A binder for this site has to cover exposed hydrophobic side chains and meet the backbone of a β-strand, all beside a helix rich in carboxylates. Burying the nonpolar surface usually pays, while stripping water from a charged or hydrogen-bonding group costs energy unless a partner takes its place. The target is a PepSY domain-containing protein from Naasia, possibly a single domain of it, and the binder is a nanobody.

Target sequence: MIQLGTRWAYGATPPSRLTEDVVGIIRDVEVLALEEGGEGDADPRESMWTLTWLEGRPHATLEFITSTGVQYTVTVNSVTGAAEVLVTDDQAESDGWDD

Starting nanobody: DVQLVESGGGLVQAGGSLRVSCAASGRTIDDFVVGWFRQAPGKEREFVAAIVGSSGIMYYADSVKGRFTISRDSAKNTVYLQMNSLKPEDTAVYYCAAQSESKGRGPLRRDKVDYWGQGTQVTVSS

A model of the two together, with the target as the first chain:
Amino acid sequence: MIQLGTRWAYGATPPSRLTEDVVGIIRDVEVLALEEGGEGDADPRESMWTLTWLEGRPHATLEFITSTGVQYTVTVNSVTGAAEVLVTDDQAESDGWDD
Amino acid sequence: DVQLVESGGGLVQAGGSLRVSCAASGRTIDDFVVGWFRQAPGKEREFVAAIVGSSGIMYYADSVKGRFTISRDSAKNTVYLQMNSLKPEDTAVYYCAAQSESKGRGPLRRDKVDYWGQGTQVTVSS
């Protein structure tokens, strides 16, 4: 059975299955994304979150690429269980700095 | 003025674990985004992990997710990187880096890092 992800809007209440720690980090990422802004005039407040579950751990990705070229995913550490942020860098090419 | 001193590097077999430490002096790590870059031979420094001093938010590069854990001990003014399930491609010099939170609380940016450590070599043999 394919398990579909859950989506919600930037600023809306995240799914109730998420822990307080994860929800707190989601709020912090929303602040970070707003401060950083998107490429051009992109506004993170118009973005959605997508939640998927991998091996029982949540992966909440903000569907927004910041002006610095990164995308944020909130998850939990597989060893400690603590909430953390994965940074997906679009630096597949090696022609410059990561800023 | 901040000084960063790394320790704990070494040689380890693939699949093994290693913990590196970054002891800071001069100012509290609570004012900085502190973390790690690494540089393999012939490559540019790449972001690995960081922790925000004021909030404790932890960032990880996708290449190390699920294998590396950053943590801190504010009383010792020290940041740790626990590296598990090590692979030969993790071989690099690991640099501690600190960036003032006044420059933002996002992941460390190489060009915005205020202070660098001298690096510690981590070598993962197959």

The structures and outcomes here are all computed, and no affinity measurement backs them. Numbering runs sequentially along each chain, with no antibody scheme applied.

In the starting model, the nanobody's CDR2 and the adjoining framework lie along a target strand, with Met58, Tyr60 and Asp62 making backbone hydrogen bonds to the target's Val85 and Val87. CDR2 also reaches the helix bearing Ile25, Asp28 and Leu32, while CDR3 meets the target's Thr68, Tyr72, Val87 and Trp97. Each design is compared with the reference, the best design up to that point, which is initially the starting nanobody. Changed residues always belong to the binder, and the partners named for them belong to the target.

The first design combines Met58Pro and Tyr59Ser in CDR2 with Arg105Trp and Arg110Lys in CDR3. Met58 bonds to the Val85 backbone, and Tyr59 rests against Leu32, Tyr72, Val85 and Val87. Arg105 grazes Leu32, and Arg110 lies on Trp97. The calculation strongly disfavors this design and cannot place it reliably on the target. Proline lacks the amide hydrogen used in strand pairing, and serine cannot cover what a tyrosine ring covers. Either could plausibly contribute, though the changes are not separated.

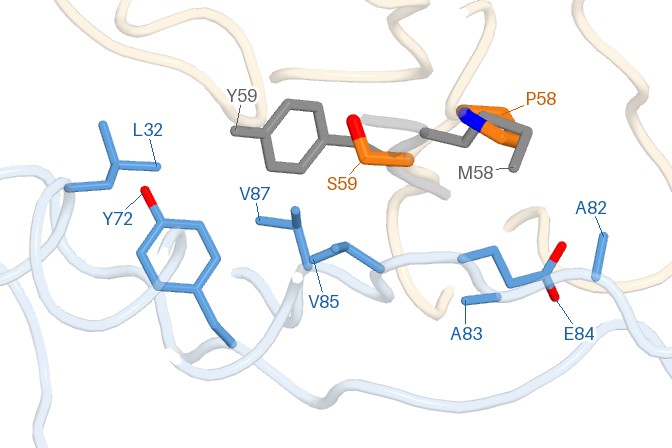
Met58Pro and Tyr59Ser near the target's Leu32, Tyr72, Val85 and Val87, with old side chains in gray, new ones in orange and target residues in blue. These views use one predicted model apiece and draw its polar contacts as dashes; a bond that most other predictions lack is treated as absent in the text.

Arg105Lys alters only the CDR3 residue that grazes Leu32. Predicted affinity is essentially unchanged, so the reference stays. The pose shifts, but lysine touches Leu32 just as lightly, suggesting that either long, positive side chain serves at this peripheral position.

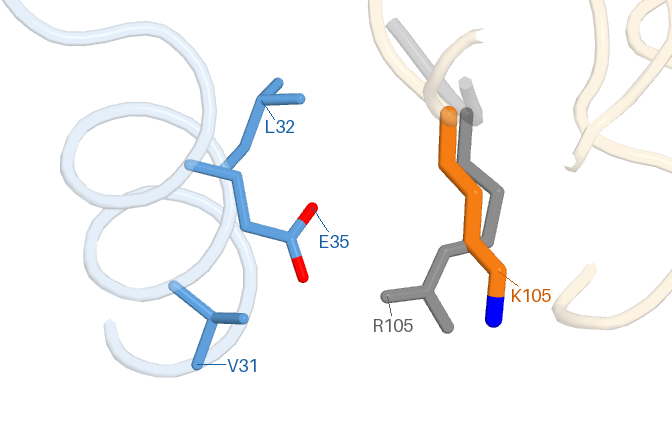
Arg105Lys beside the target's Val31, Leu32 and Glu35.

Met58Thr, Glu101Gln and Asp111Ser change the residue paired with Val85 and two CDR3 acids that have no lasting target contact. This design ranks lower, and its binding mode is uncertain. Removing negative charge might seem helpful against an acidic target, and threonine can still pair through its backbone, so the contacts do not explain the result.

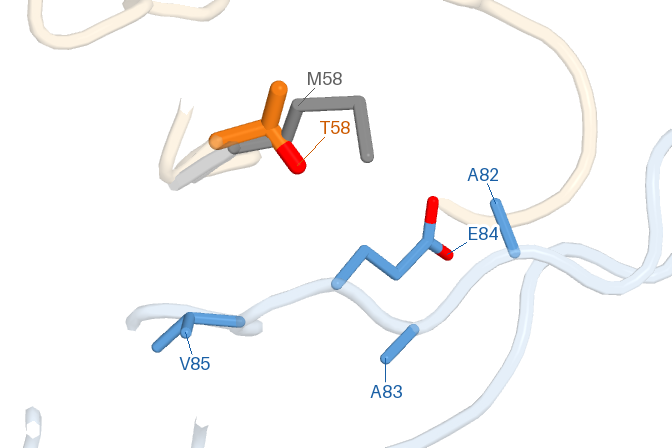
Met58Thr near the target's Ala82, Ala83, Glu84 and Val85.

The next design carries Ile57Val, Tyr59Phe and Gly106Leu. Ile57 contacts Ile25 and Asp28, Tyr59 sits between the helix and the strands, and Gly106 brushes Leu32 and Glu36. The combination is expected to reduce affinity. In a shifted pose, Val57 keeps only Ile25 and Phe59 only Val85, while Leu106 lies against Asp28, Val29 and Leu32. Arg105 gains a salt bridge to Asp28, Arg109 reaches Glu36, and Pro107 trades Val87 for Leu32. CDR3 seems to gain its hold on the helix at the expense of the packing around position 59, a poor exchange despite the new salt bridge.

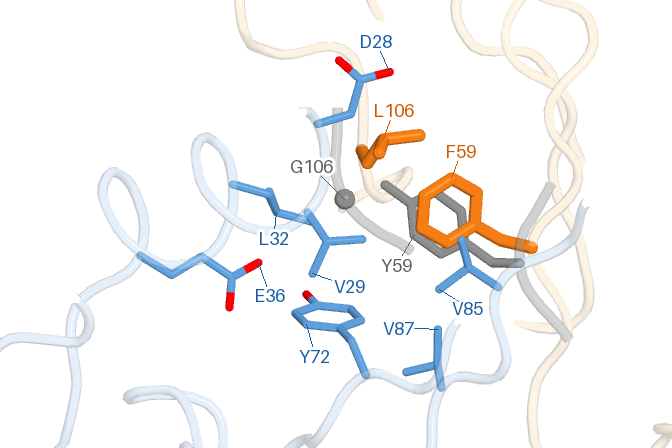
Tyr59Phe and Gly106Leu with the target's Asp28, Val29, Leu32, Tyr72 and Val85.

Gly106Glu, Arg109Asn, Arg110Met and Asp111Met all fall in CDR3. Gly106 skims Leu32 and Glu36, Arg109 touches Thr68, Arg110 touches Trp97, and Asp111 has no regular partner. The design is disfavored, with no dependable model of the complex. Losing two arginines and placing a carboxylate near Glu36 may worsen the charge match.

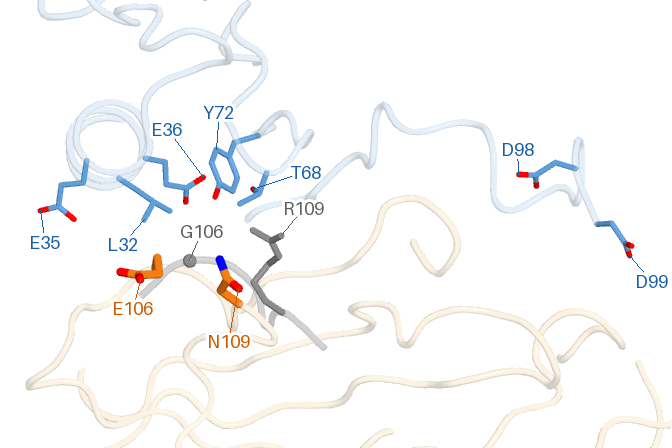
Gly106Glu and Arg109Asn near the target's Leu32, Glu35, Glu36 and Thr68.

Tyr59Gly, Arg105Ser, Pro107Asp and Arg110Phe come next. Tyr59 and Pro107 both lean on Tyr72 and Val87, while the arginines touch Leu32 lightly and Trp97 more fully. A large drop in affinity is predicted, and no trustworthy pose emerges. Deleting the ring and setting a charge against the same nonpolar patch is a likely cause.

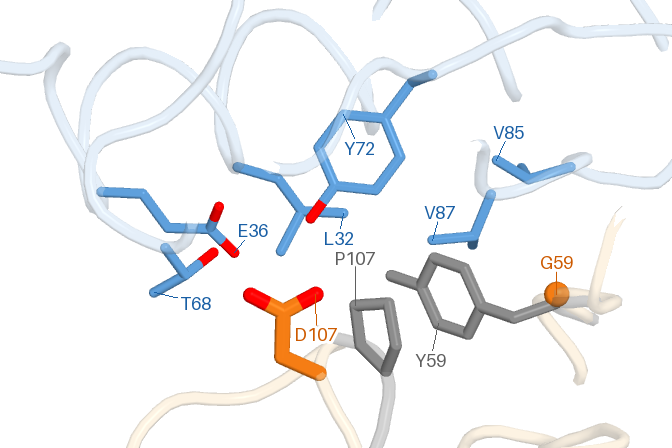
Pro107Asp and Tyr59Gly, with the variant laid onto the earlier design's pose, near the target's Leu32, Tyr72, Val85 and Val87.

Another design joins Tyr59Ile, Gly106Tyr, Pro107Gln and Arg109Tyr. These replace the two residues sharing Tyr72 and Val87, the glycine near Leu32 and Glu36, and the arginine on Thr68. It ranks below the reference and cannot be positioned with confidence. Isoleucine is hydrophobic but lacks the reach and flat face of tyrosine, and the loop changes may also disturb the fit.

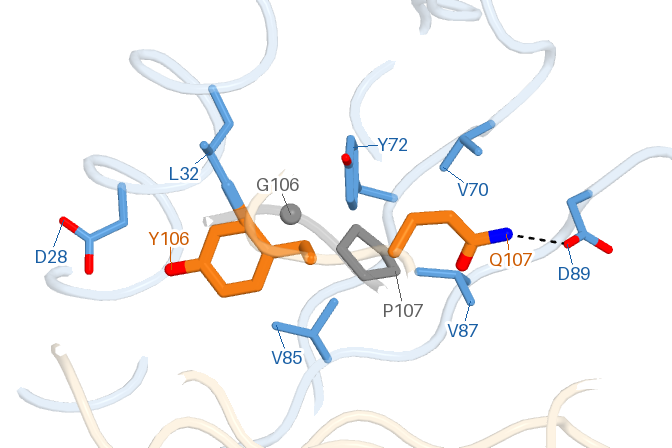
Gly106Tyr and Pro107Gln near the target's Asp28, Leu32, Tyr72 and Val87.

Arg105Thr, Gly106Ile, Pro107Gly and Asp111Glu leave CDR2 alone. The first two old residues brush Leu32, Pro107 contacts Tyr72 and Val87, and Asp111 makes no consistent contact. The calculation disfavors the set, leaving its pose unresolved. Glycine permits unusual backbone angles and proline restricts them, so replacing this adjacent pair could alter the shape of the loop.

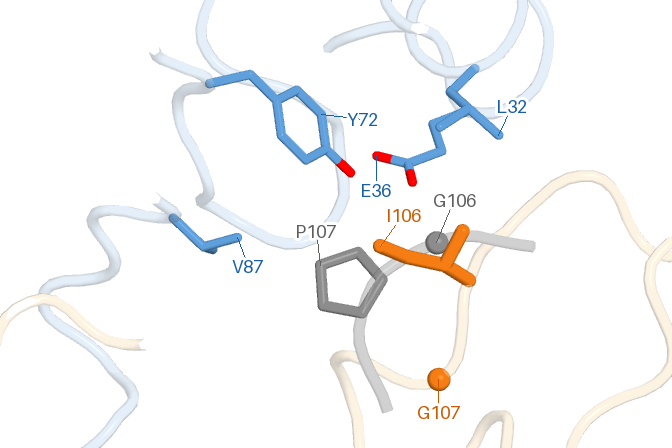
Gly106Ile and Pro107Gly near the target's Leu32, Glu36, Tyr72 and Val87.

Met58Gly, Arg105Lys and Arg109His change the residues that bond to Val85, graze Leu32 and touch Thr68, respectively. Together they are expected to enhance affinity, and this design becomes the reference. The pose shifts, with Gly58 keeping the backbone bond and Lys105 still only grazing Leu32. His109 retains Thr68 and adds a hydrogen bond to Glu36. Since Arg105Lys was neutral alone, the gain more likely comes from the histidine or the glycine, but neither is isolated.

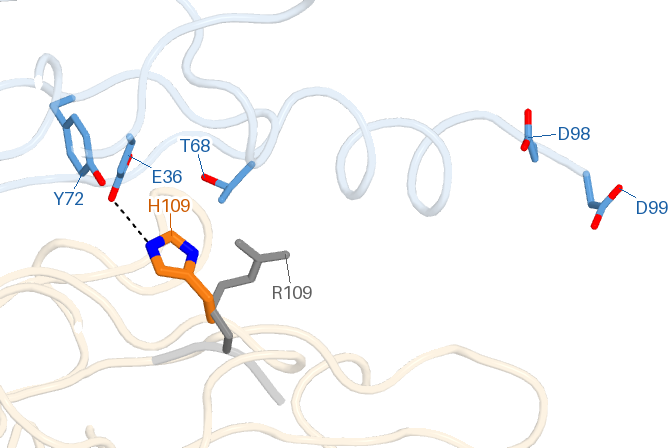
Arg109His with the target's Glu36, Thr68 and Tyr72.

On this new reference, Pro107Met replaces the proline lying against Tyr72 and Val87. The design ranks far lower. Methionine keeps Val87 but contacts Val70 in place of Tyr72. In this loop, losing the Tyr72 contact or the proline's rigidity may cost more than the longer side chain returns.

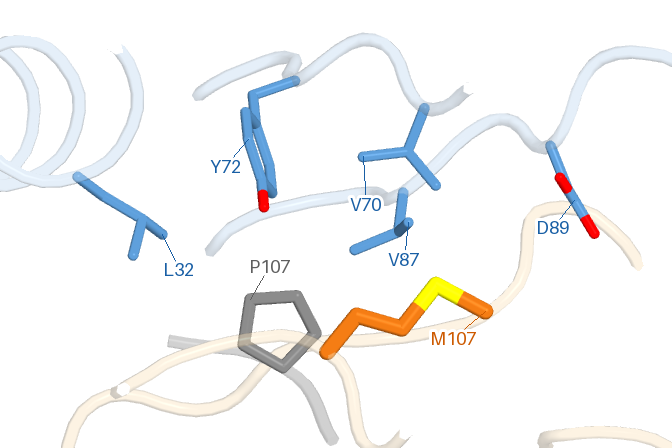
Pro107Met near the target's Val70, Tyr72 and Val87.

Ile57Thr changes a CDR2 residue whose only partner in the reference is Ile25. The calculation favors it, and it is carried forward. Thr57 still touches Ile25, so the contacts offer no clear reason. One possibility is that threonine keeps a small nonpolar face for Ile25 while its hydroxyl better suits the polar surroundings near Asp28.

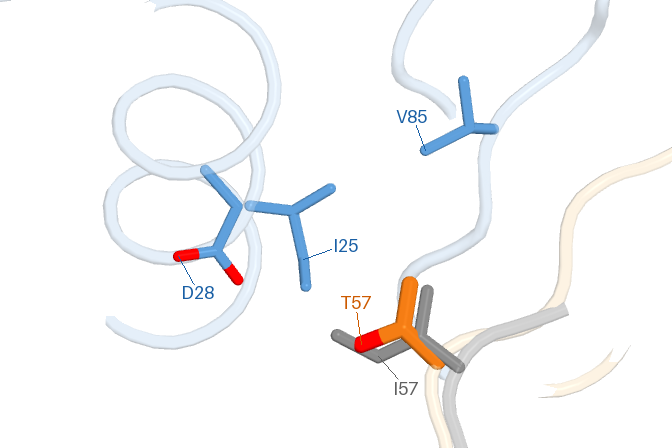
Ile57Thr near the target's Ile25, Asp28 and Val85.

Tyr59Arg is then combined with Lys105Ala, Gly106Leu and Arg110Leu. Tyr59 still covers Leu32, Tyr72, Val85 and Val87, Lys105 and Gly106 skim Leu32, and Arg110 by now has no stable partner. Affinity is expected to fall sharply, and the placement is unreliable. Although the target is acidic overall, position 59 faces largely nonpolar side chains, where a charge is probably costly.

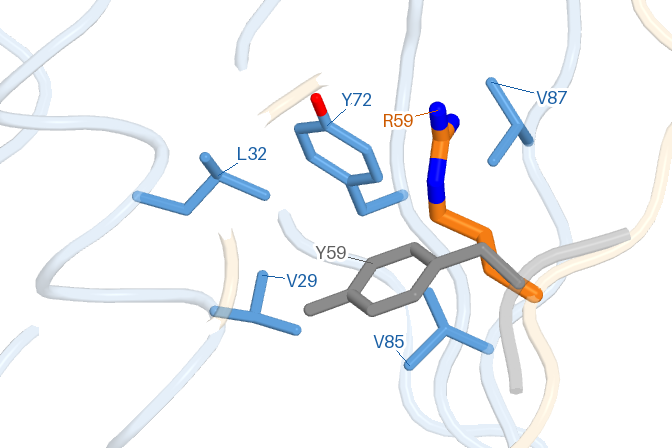
Tyr59Arg, with the variant laid onto the earlier design's pose, near the target's Leu32, Tyr72, Val85 and Val87.

The following design brings together Ser55Gly, Ser100Asp, Gly104Tyr and Pro107Met. Neither serine holds a target contact, Gly104 brushes Glu35, and Pro107 rests on Tyr72 and Val87. It ranks higher and takes over as the reference, with all four changes kept. Gly55 and Asp100 make no steady contacts either, and Tyr104 only grazes Glu36. Met107 now lies on Tyr72 and hydrogen-bonds to Glu36 through the backbone, while Lys105 settles against Glu35. Pro107Met alone was strongly disfavored, so the accompanying changes, or the Thr57 acquired since, probably let the loop seat differently. No single change can take the credit.

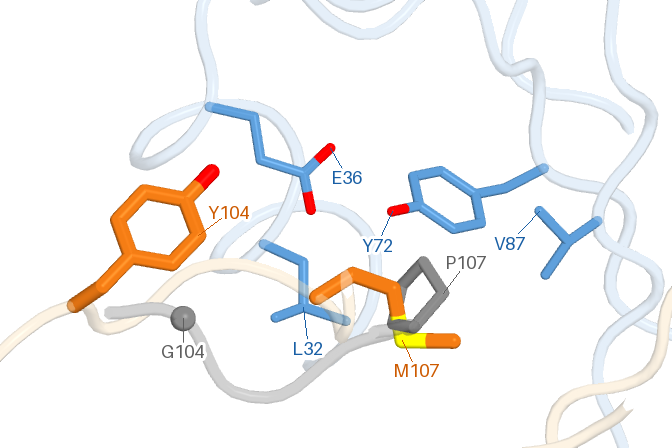
Pro107Met and Gly104Tyr, with the old binder laid onto the new pose, near the target's Leu32, Glu36, Tyr72 and Val87.

Gly58Arg adds a long side chain to the residue whose backbone pairs with Val85. This change is expected to reduce affinity, and glycine stays. The backbone bond persists and the arginine finds no new partner. The contacts leave the loss unexplained, though an effect within the nanobody itself is possible.

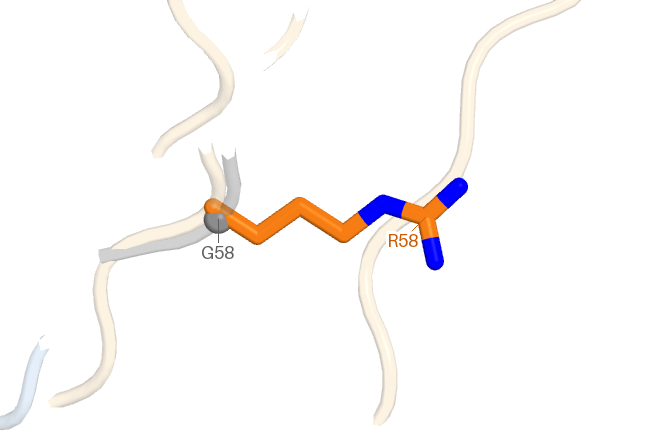
Gly58Arg, with no target residue close enough to be drawn.

Tyr59Leu, Lys105Arg and Gly106Glu alter the tyrosine between helix and strands, the lysine on Glu35, and the glycine that skims Leu32, Glu35 and Glu36. The design is heavily disfavored and yields no credible pose. Arginine and lysine were interchangeable at 105 earlier, so suspicion falls on the lost ring and on the carboxylate placed beside two target glutamates.

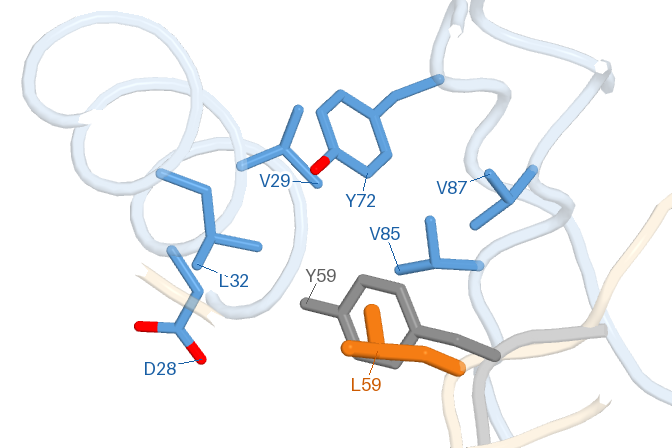
Tyr59Leu near the target's Leu32, Tyr72, Val85 and Val87.

His109Tyr enlarges a residue that contacts Thr68 and, in the current reference, no longer bonds to Glu36. The reference ranks above this design and is retained. Tyr109 keeps Thr68 and adds a hydrogen bond to Gln91, so the contacts alone do not account for the loss. A bond to a flexible polar side chain may gain little over bonding to water.

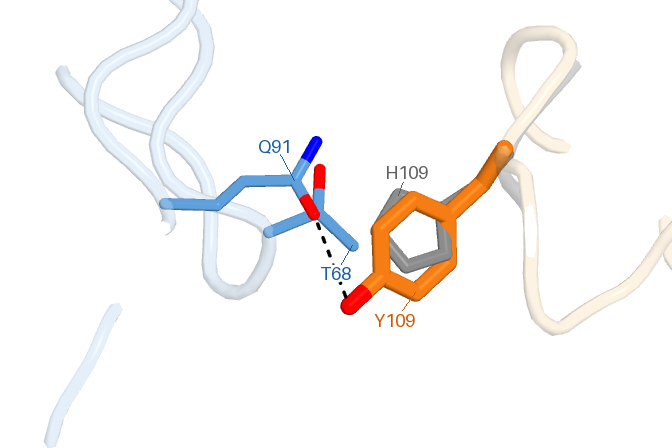
His109Tyr with the target's Thr68 and Gln91.

The best design overall carries Ser55Gly, Ile57Thr, Met58Gly, Ser100Asp, Gly104Tyr, Arg105Lys, Pro107Met and Arg109His. It ranks far above the starting nanobody, and its interface is predicted with confidence.

Final nanobody: DVQLVESGGGLVQAGGSLRVSCAASGRTIDDFVVGWFRQAPGKEREFVAAIVGSGGTGYYADSVKGRFTISRDSAKNTVYLQMNSLKPEDTAVYYCAAQDESKYKGMLHRDKVDYWGQGTQVTVSS

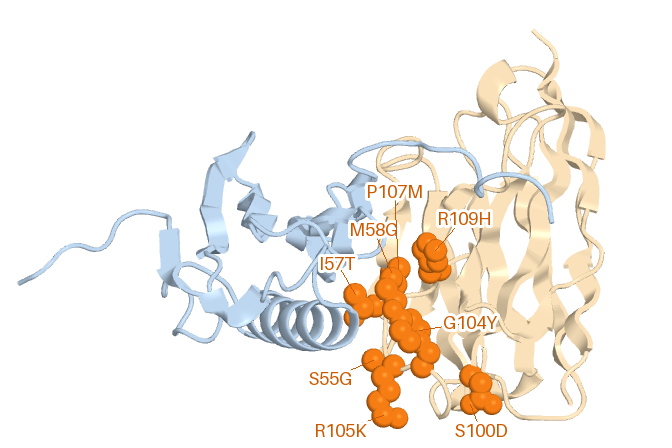
The whole final complex, with the target in pale blue, the binder in pale orange and side chains that differ from the start as orange spheres.

The predictions favor a binder that pairs with the target's strand and covers the nonpolar patch beside it. The binder's Gly58 and Tyr60 supply backbone bonds to Val85 and Val87, supported by framework contacts from Tyr60 to Glu84, Lys65 to Leu86 and Phe47 to Val87. Tyrosine at 59 spans the target's Leu32, Tyr72, Val85 and Val87. Every design replacing it ranks lower, even with phenylalanine, though each also carries other changes. In single comparisons, threonine is preferred to isoleucine at 57 against Ile25, glycine to arginine at 58, and histidine to tyrosine at 109 against Thr68.

In CDR3, the favored arrangement has a long, positive side chain at 105 beside Glu35 and a nonpolar one at 107 on Tyr72. That can be proline, or methionine when accompanied by the other changes of the final design. Glycine at 106 is best kept, since bulky or acidic replacements appear only in disfavored combinations. The calculations also argue against placing charges on the nonpolar patch, and against pursuing an extra hydrogen bond or salt bridge at the cost of the packing around the target's Tyr72 and Val87.